The binder covered a mixed surface on a bacterial protein, a predicted lipoprotein of the COG4315 family. Part of that surface was a short helix bearing greasy and aromatic side chains, and beside it lay loops carrying tryptophans, threonines and charged residues.

The target sequence: MKAANLAGLLLGAITGACGSVAPTVEPPKMAAIERAPGFVDARGMTLYVYDRDAPNQSNCDGLCAVFWPPLTASASSRPPAGWSLAARNDGSKQWAYQGRPLYTWTGDRKPGEGTGDGVDGVWQIARP

The starting design, a 64-residue minibinder: SLSMKEKLDIYAEKIKEYIDKNLIEPEKHGHHDEHHHKKVVKQLKKYQRKFFKMYEEYKKEQNA

Structure prediction before any mutation:
């Protein structure tokens, strides 16, 4: 099944796939997270924003990304209004909402978990 | 004695090993123990806090 292919979209390869690090062409969807709308990746995993990021620029690289894997965007993505592609120091692109780069949290293991919210006072669930 | 970079590298490897053993390997085998997972998340938050504190100290040494 080519849906699990690193070069392809992961929407059709939900078994065993890790969507948090695979590039996507479409922006993340909304879901209910702790009784409020928030953004999730293709697997339904909660997305977060980092207060120390600059507009459309991630300041979470290296080992920071071990804890907070970025939501990588395909270079071919055409972001709709409100979305953009933030540059990372390694040249890859990351989905950003209203200029805020998006991440997953390594401590979350399944959809609906939001255990990264409030970490160090600088990480928050990404909400509309 | 060890430099700050060497301390950071050792600590980073400890964190990666912890993640592998307590998050990646159990998930790969479908093990879901909510009590254990809550403890793992609490420990990850402690690791992140200490790592970023050490990393900021390292950055100050590089800029001094």
């Amino acid at each position: 099944m080519k849906a699990a292919n690193l070069a392809g979209l992961l929407l059709g390869a939900i078994t065993g796939a890790c969507g948090s690090v695979a590039p996507t062409v479409e922006p993340p969807k909304m879901a209910a997270i702790e009784r409020a709308p928030g953004f999730v990746d293709a697997r339904g995993m909660t997305l977060y924003v980092y207060d120390r990021d600059a507009p459309n620029q991630s300041n979470c690289d290296g080992l920071c990304a071990v804890f907070w894997p970025p939501l990588t965007a395909s270079a071919s993505s055409r972001p709709p209004a409100g979305w953009s592609l933030a540059a990372r120091n390694d040249g890859s692109k990351q989905w950003a909402y209203q200029g805020r780069p998006l991440y997953t949290w390594t401590g979350d293991r399944k959809p609906g978990e939001g255990t990264g919210d409030g970490v160090d006072g600088v990480w928050q669930i990404a909400r509309p | 004695s060890l430099s700050m970079k060497e301390k950071l590298d050792i600590y980073a490897e400890k964190i990666k090993e912890y993640i592998d053993k307590n998050l990646i390997e159990p998930e790969k085998h479908g093990h879901h123990d909510e009590h254990h997972h809550k403890k793992v998340v609490k420990q990850l938050k402690k690791y992140q806090r200490k790592f970023f504190k050490m990393y900021e100290e390292y950055k100050k040494e590089q800029n001094a």

The binder laid two helices, joined by a loop, across the target's helical L63, V66 and F67 and its loop residues from W105 to D120. Every structure and every verdict on binding came from prediction, not measurement. A script made each variant from the running best, and mutations were carried forward only where noted.

## Variant 1: Y47->M

Y47->M, in the binder's second helix, ranked about level with the starting design. The tyrosine had rested against target F67, which the methionine only grazed. That ring contact apparently contributed little.

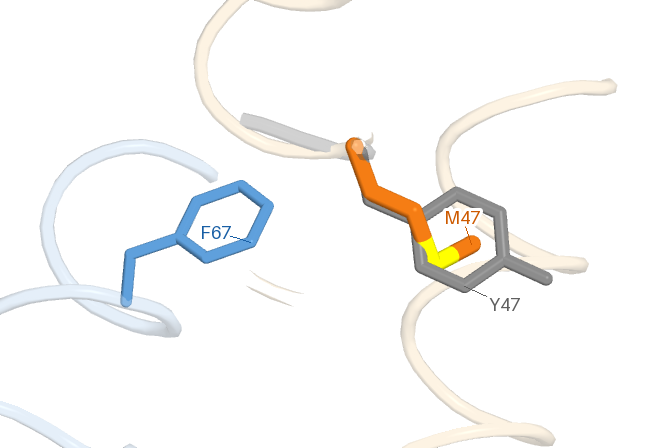
Y47->M beside target F67, with the old side chain in gray, the new one in orange and target residues in blue. These views use one predicted model apiece and draw its polar contacts as dashes; some don't hold up in repeat predictions, and the text doesn't count them.

## Variant 2: Q48->L

Q48->L, one position along, scored far below the running best. The glutamine had lain against target F67 and W68 while hydrogen bonding to target D120. The variant could not be placed reliably, so its contacts were unknown. Leucine cannot hydrogen bond through its side chain, and may have left that carboxylate covered but without a partner.

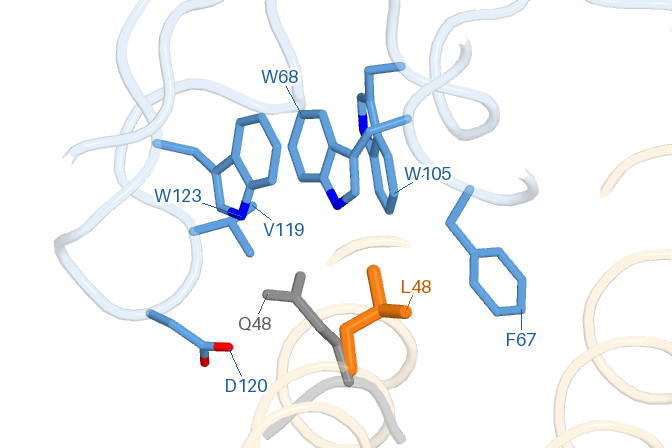
Q48->L among target F67, W68, W105 and D120.

## Variant 3: K16->Y

In the first helix, K16->Y was computed to be roughly neutral. The lysine had only brushed target V66, whereas the tyrosine packed against target I14, L63 and V66. Broader contact alone did not improve the prediction.

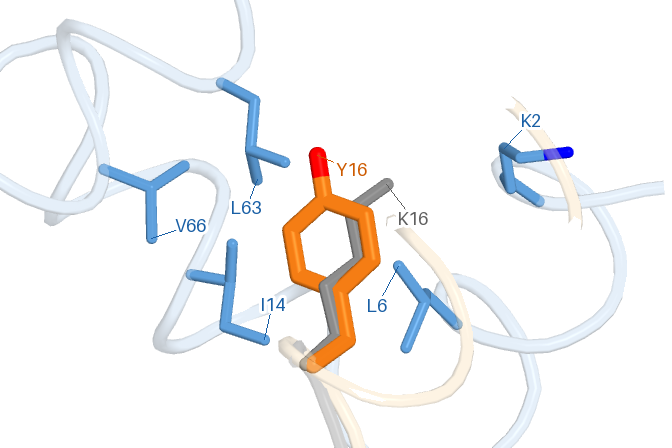
K16->Y near target I14, L63 and V66, with the old binder laid onto the new pose.

## Variant 4: A12->M

A12->M, also in the first helix, was expected to help and became the running best. Alanine had reached target L63, and methionine kept that contact while extending to target V66. A longer, flexible, nonpolar side chain probably covered this greasy patch more fully.

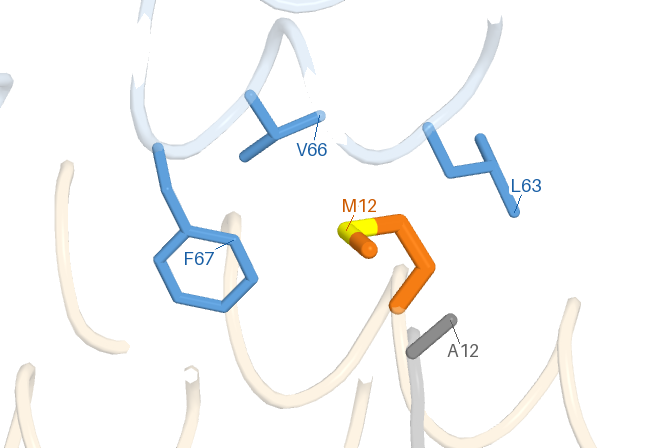
A12->M facing target L63, V66 and F67.

## Variant 5: H32->D

The loop mutation H32->D left the ranking essentially unchanged. The histidine had leaned on target R109. The aspartate, despite its complementary charge, found no lasting partner, and the binder shifted on the target.

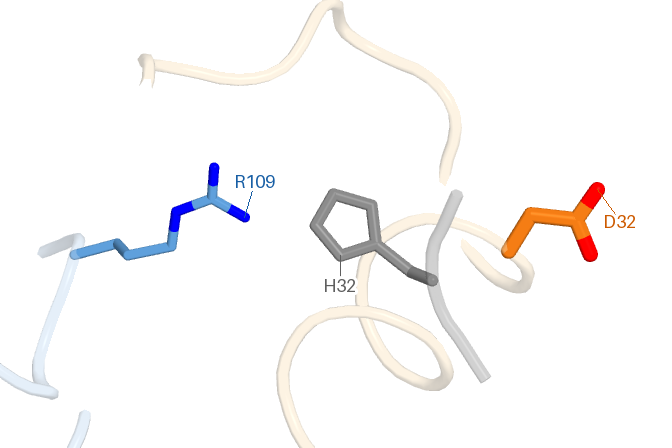
H32->D near target R109.

## Variant 6: R49->K and F52->E

Together, R49->K and F52->E in the second helix ranked far lower than the running best. The arginine had formed a salt bridge with target D120, and the phenylalanine had packed against target Y50 and C64. No dependable binding mode emerged. Putting a charge on a nonpolar contact was a plausible cause, but lysine's different reach could also have mattered.

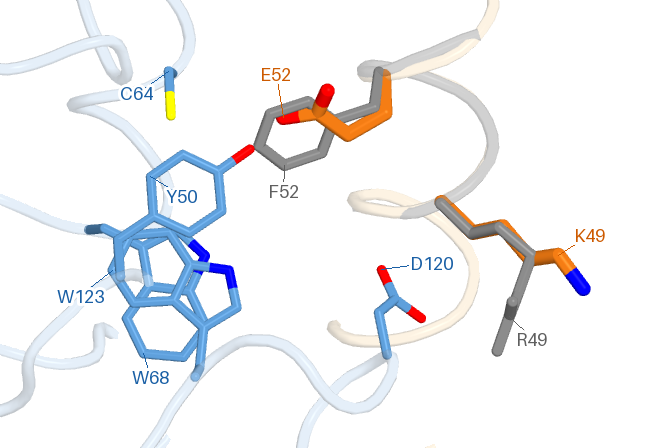
R49->K and F52->E near target Y50, C64 and D120, with the variant laid onto the earlier design's pose.

## Variant 7: V41->N

V41->N, in the second helix, was computed to be unfavorable. Asparagine kept valine's packing against target G107 and T115 and added hydrogen bonds to target W105 and T115. Elsewhere, binder I19 and L23 left target T106, although L23 gained target R109, and binder E34 lost its salt bridge to that arginine. The new bonds perhaps failed to repay those losses and the cost of burying an amide.

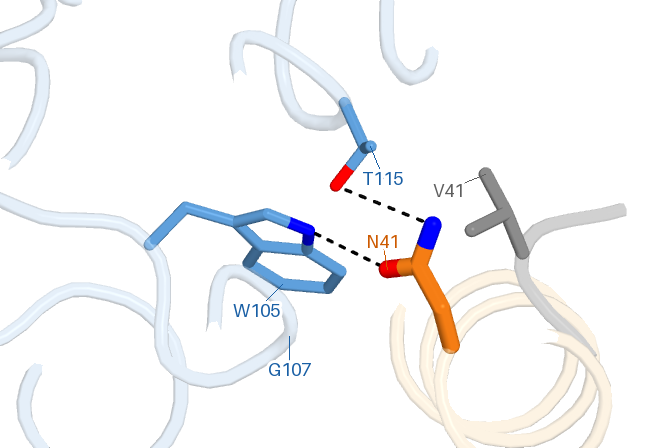
V41->N among target W105, G107 and T115.

## Variant 8: F52->M

F52->M scored above the running best and replaced it. Methionine kept the contact with target C64 but gave up target Y50. Meanwhile, binder E27 gained a salt bridge to target R109, and binder Q48 settled against target W105. A more pliable nonpolar side chain may have let the rest of the binder seat better.

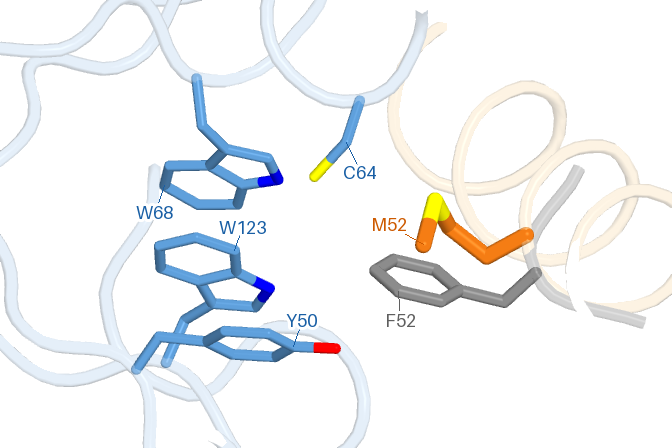
F52->M near target Y50, C64 and W68.

## Variant 9: I19->A and E27->D

The first-helix pair I19->A and E27->D was expected to hurt badly. Isoleucine had packed on target T106 and glutamate had paired with target R109, but neither shorter replacement held a contact. Binder H37 also lost its hydrogen bond to the target G107 backbone, and binder L44 left target F67. Lost reach was a likely explanation, though the two mutations could not be separated.

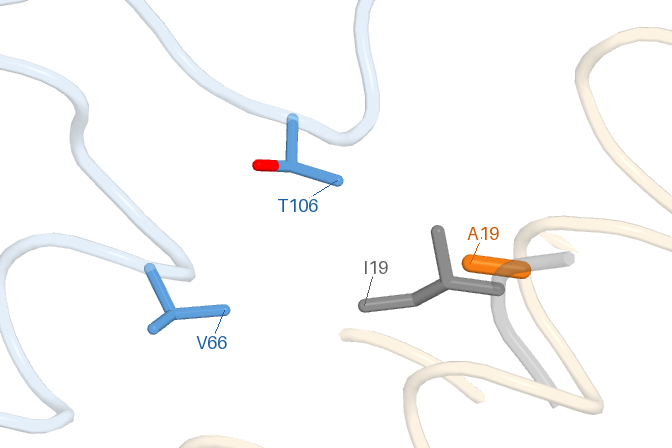
I19->A near target V66 and T106.

## Variant 10: Y55->N

Late in the second helix, Y55->N ranked lower. The tyrosine had only skimmed target residues D61 through C64, and asparagine made no persistent contact. Binder Q48 and F51 gained contacts, but binder E27 left target R109 and binder L44 left target F67. The large ring may have steadied the binder more than its light touch suggested.

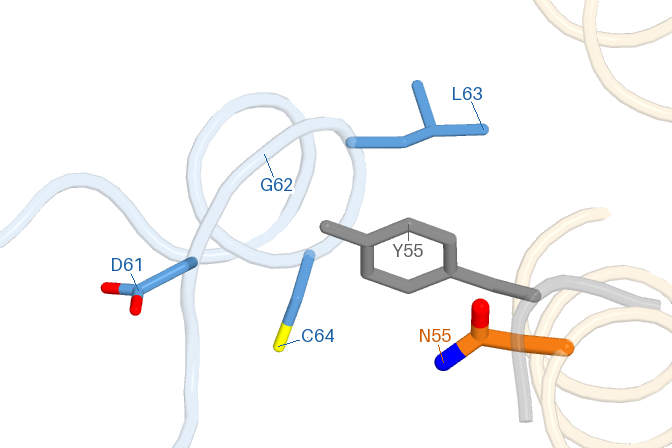
Y55->N beside target D61, G62, L63 and C64.

## Variant 11: E34->W

E34->W, early in the second helix, scored below the running best. The glutamate had formed a salt bridge with target R109, while sitting near the like charge of target E113. Tryptophan engaged nothing steadily, and binder E27 also let go of R109, though binder L23 now touched it. Losing the charge pairing probably outweighed any relief from repulsion.

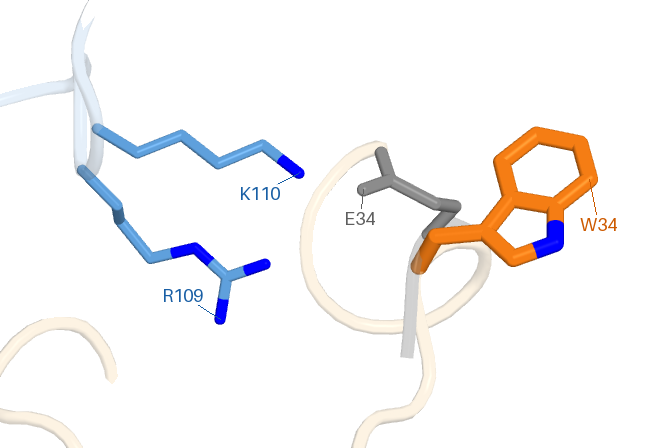
E34->W near target R109 and K110.

## Variant 12: M12->F and H37->E

M12->F in the first helix, combined with H37->E in the second, was computed to be strongly unfavorable. Methionine had covered target L63 and V66, while histidine had hydrogen bonded to target R109 and the target G107 backbone. The variant's placement was too uncertain to read. A rigid ring might have crowded the patch, or glutamate might have failed to replace histidine as a hydrogen bond donor.

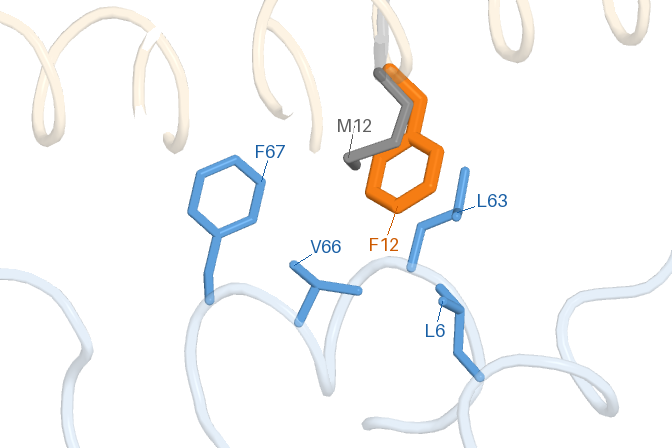
M12->F facing target L6, L63, V66 and F67.

## Variant 13: K28->E

The charge reversal K28->E, in the first helix, was expected neither to help nor to hurt. Neither side chain held on to the target. Binder Y55 gained packing and a backbone hydrogen bond at target L63, while binder E27 lost target R109, changes that may have offset each other.

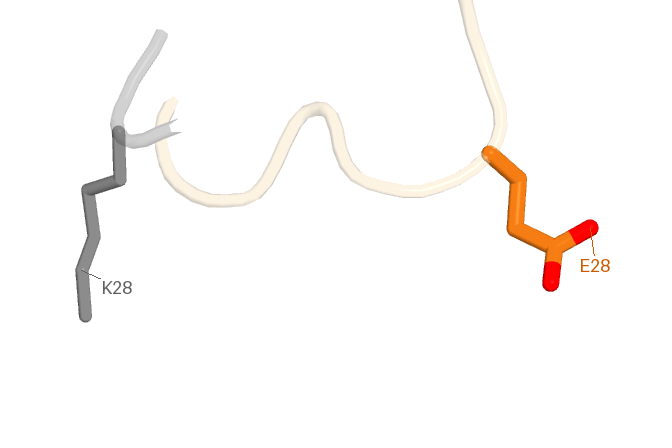
K28->E, with the old binder laid onto the new pose and no target residue close enough to draw.

## Variant 14: E56->D

E56->D, in the second helix, scored about the same as the running best. Shortening the acid removed a salt bridge to target R52, while binder V41 gained contact with target G107. That outlying charge pair seemed dispensable.

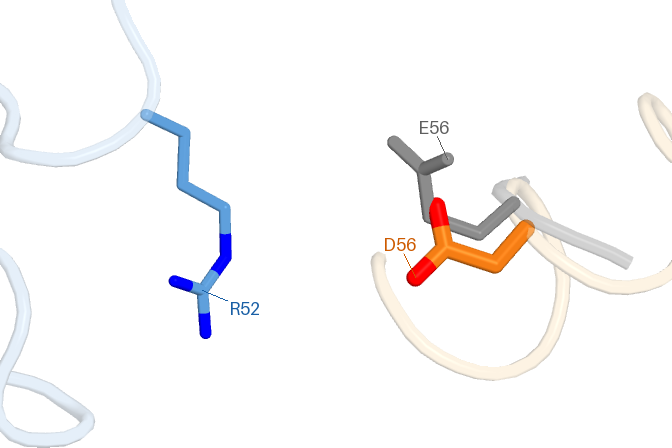
E56->D near target R52.

## Variant 15: K16->L

K16->L ranked higher and was carried forward. Where lysine had grazed target V66, leucine packed against target L10, although binder E27 lost some packing on target R109. A compact nonpolar residue probably suited this greasy neighborhood. Tyrosine had brought no gain here, but it was bulkier and had been tried in an earlier background.

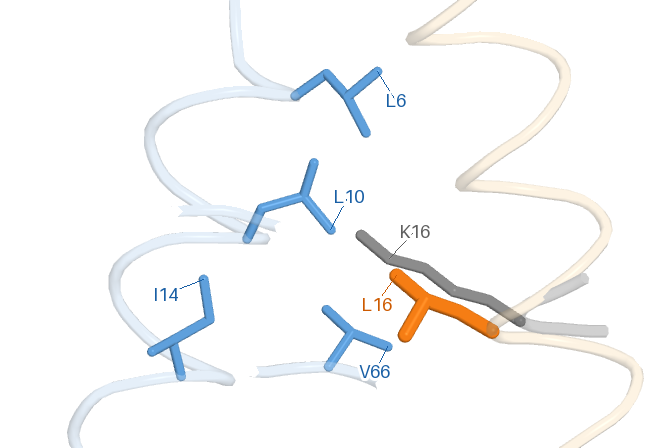
K16->L near target L6, L10, I14 and V66.

## Variant 16: D20->F and Q48->H

D20->F in the first helix, with Q48->H in the second, was computed to be favorable, and both joined the running best. Position 20 had no stable target contact before or after. Glutamine 48 had by then been resting on target F67 and W105. Histidine packed against target F67, W68, V119 and D120 and hydrogen bonded to W68 and D120, while binder L44 left target T106.

A polar ring would suit this mix of aromatic and acidic neighbors, consistent with leucine's poor showing. Still, neither mutation was tried alone, so the credit remained unassigned.

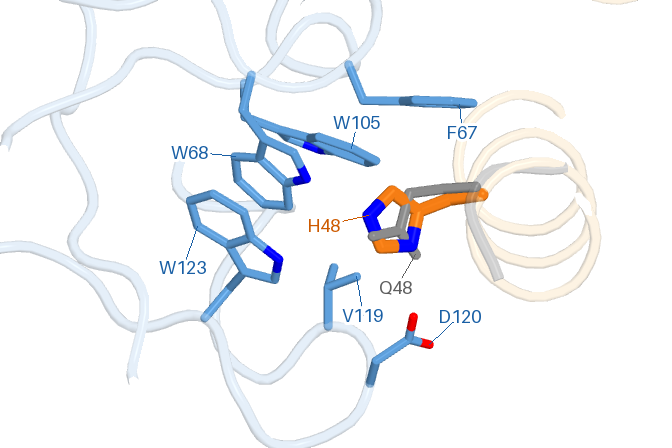
Q48->H among target F67, W68, V119 and D120.

## Variant 17: I15->V and L23->I

I15->V and L23->I, both in the first helix, together scored below the running best. Valine preserved the contact with target F67, but isoleucine barely reached target T106, where leucine had packed on both T106 and R109. Binder L44, Y47 and F51 gained packing, while binder Y55 lost its hydrogen bond to the target L63 backbone. Either the smaller valine or the altered branching at 23 could have loosened the fit.

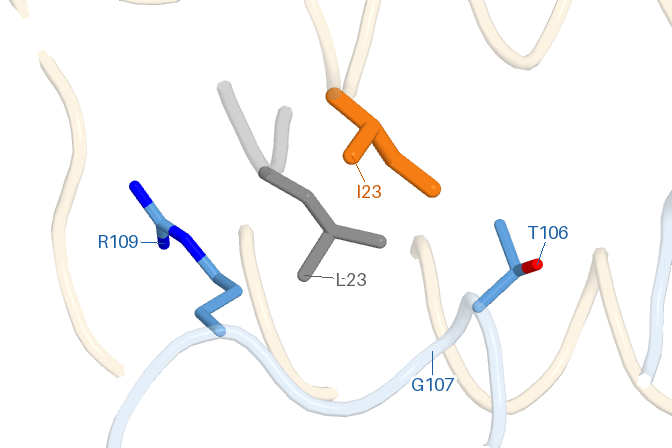
L23->I near target T106, G107 and R109.

## Variant 18: E56->D

Tried again in the newer background, E56->D ranked neither higher nor lower. This time the glutamate had no regular partner, and aspartate only brushed target R52. Binder I24 picked up target C18, with no evident benefit.

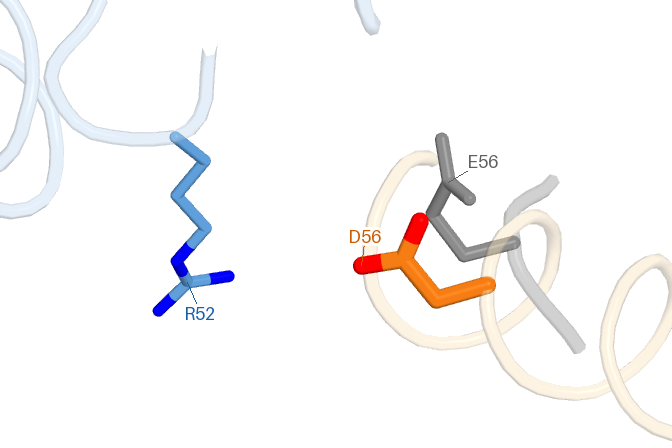
E56->D beside target R52.

## What this target favored

The best design overall was variant 16, carrying A12->M, K16->L, D20->F, Q48->H and F52->M. It ranked far higher than the start, with a confidently predicted interface.

Its sequence: SLSMKEKLDIYMEKILEYIFKNLIEPEKHGHHDEHHHKKVVKQLKKYHRKFMKMYEEYKKEQNA

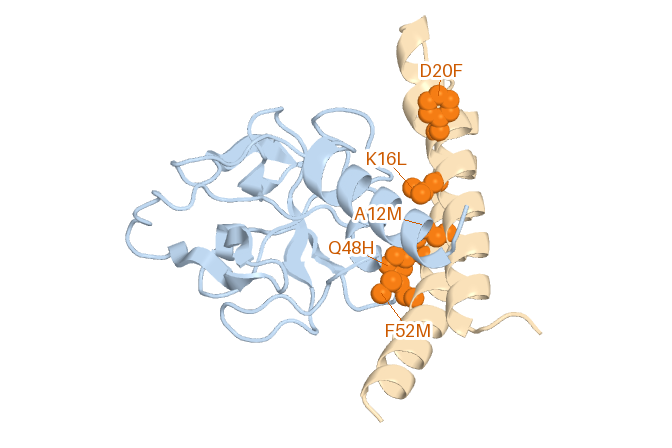
The final complex, with the target in pale blue, the binder in pale orange and side chains that differ from the start as orange spheres.

The predictions favored nonpolar, nonaromatic side chains along the target's greasy patches: binder M12 on target L63 and V66, binder L16 on target L10, I14 and V66, and binder M52 on target C64. Binder I15, L44 and F51 surrounded target F67, and a large residue at binder position 55 was preferred beside target L63.

Against the target's loops, they favored specific polar partners. Binder H48 hydrogen bonded to target W68 and D120, binder R49 paired with D120, and binder H37 bonded to the target G107 backbone. Nonpolar support came from binder I19 and L23 on target T106, and binder V41 on target T115.

They disfavored leucine at binder position 48, asparagine at 41 or 55, and tryptophan in place of the acid at 34. Paired changes at 49 and 52, 19 and 27, 12 and 37, or 15 and 23 also warranted caution, without identifying a single culprit. The substitutions tried at 28, 32, 47 and 56 mattered little. Above all, the predictions favored side chains matched in shape and polarity to their patch, since extra contacts alone did not ensure a better design.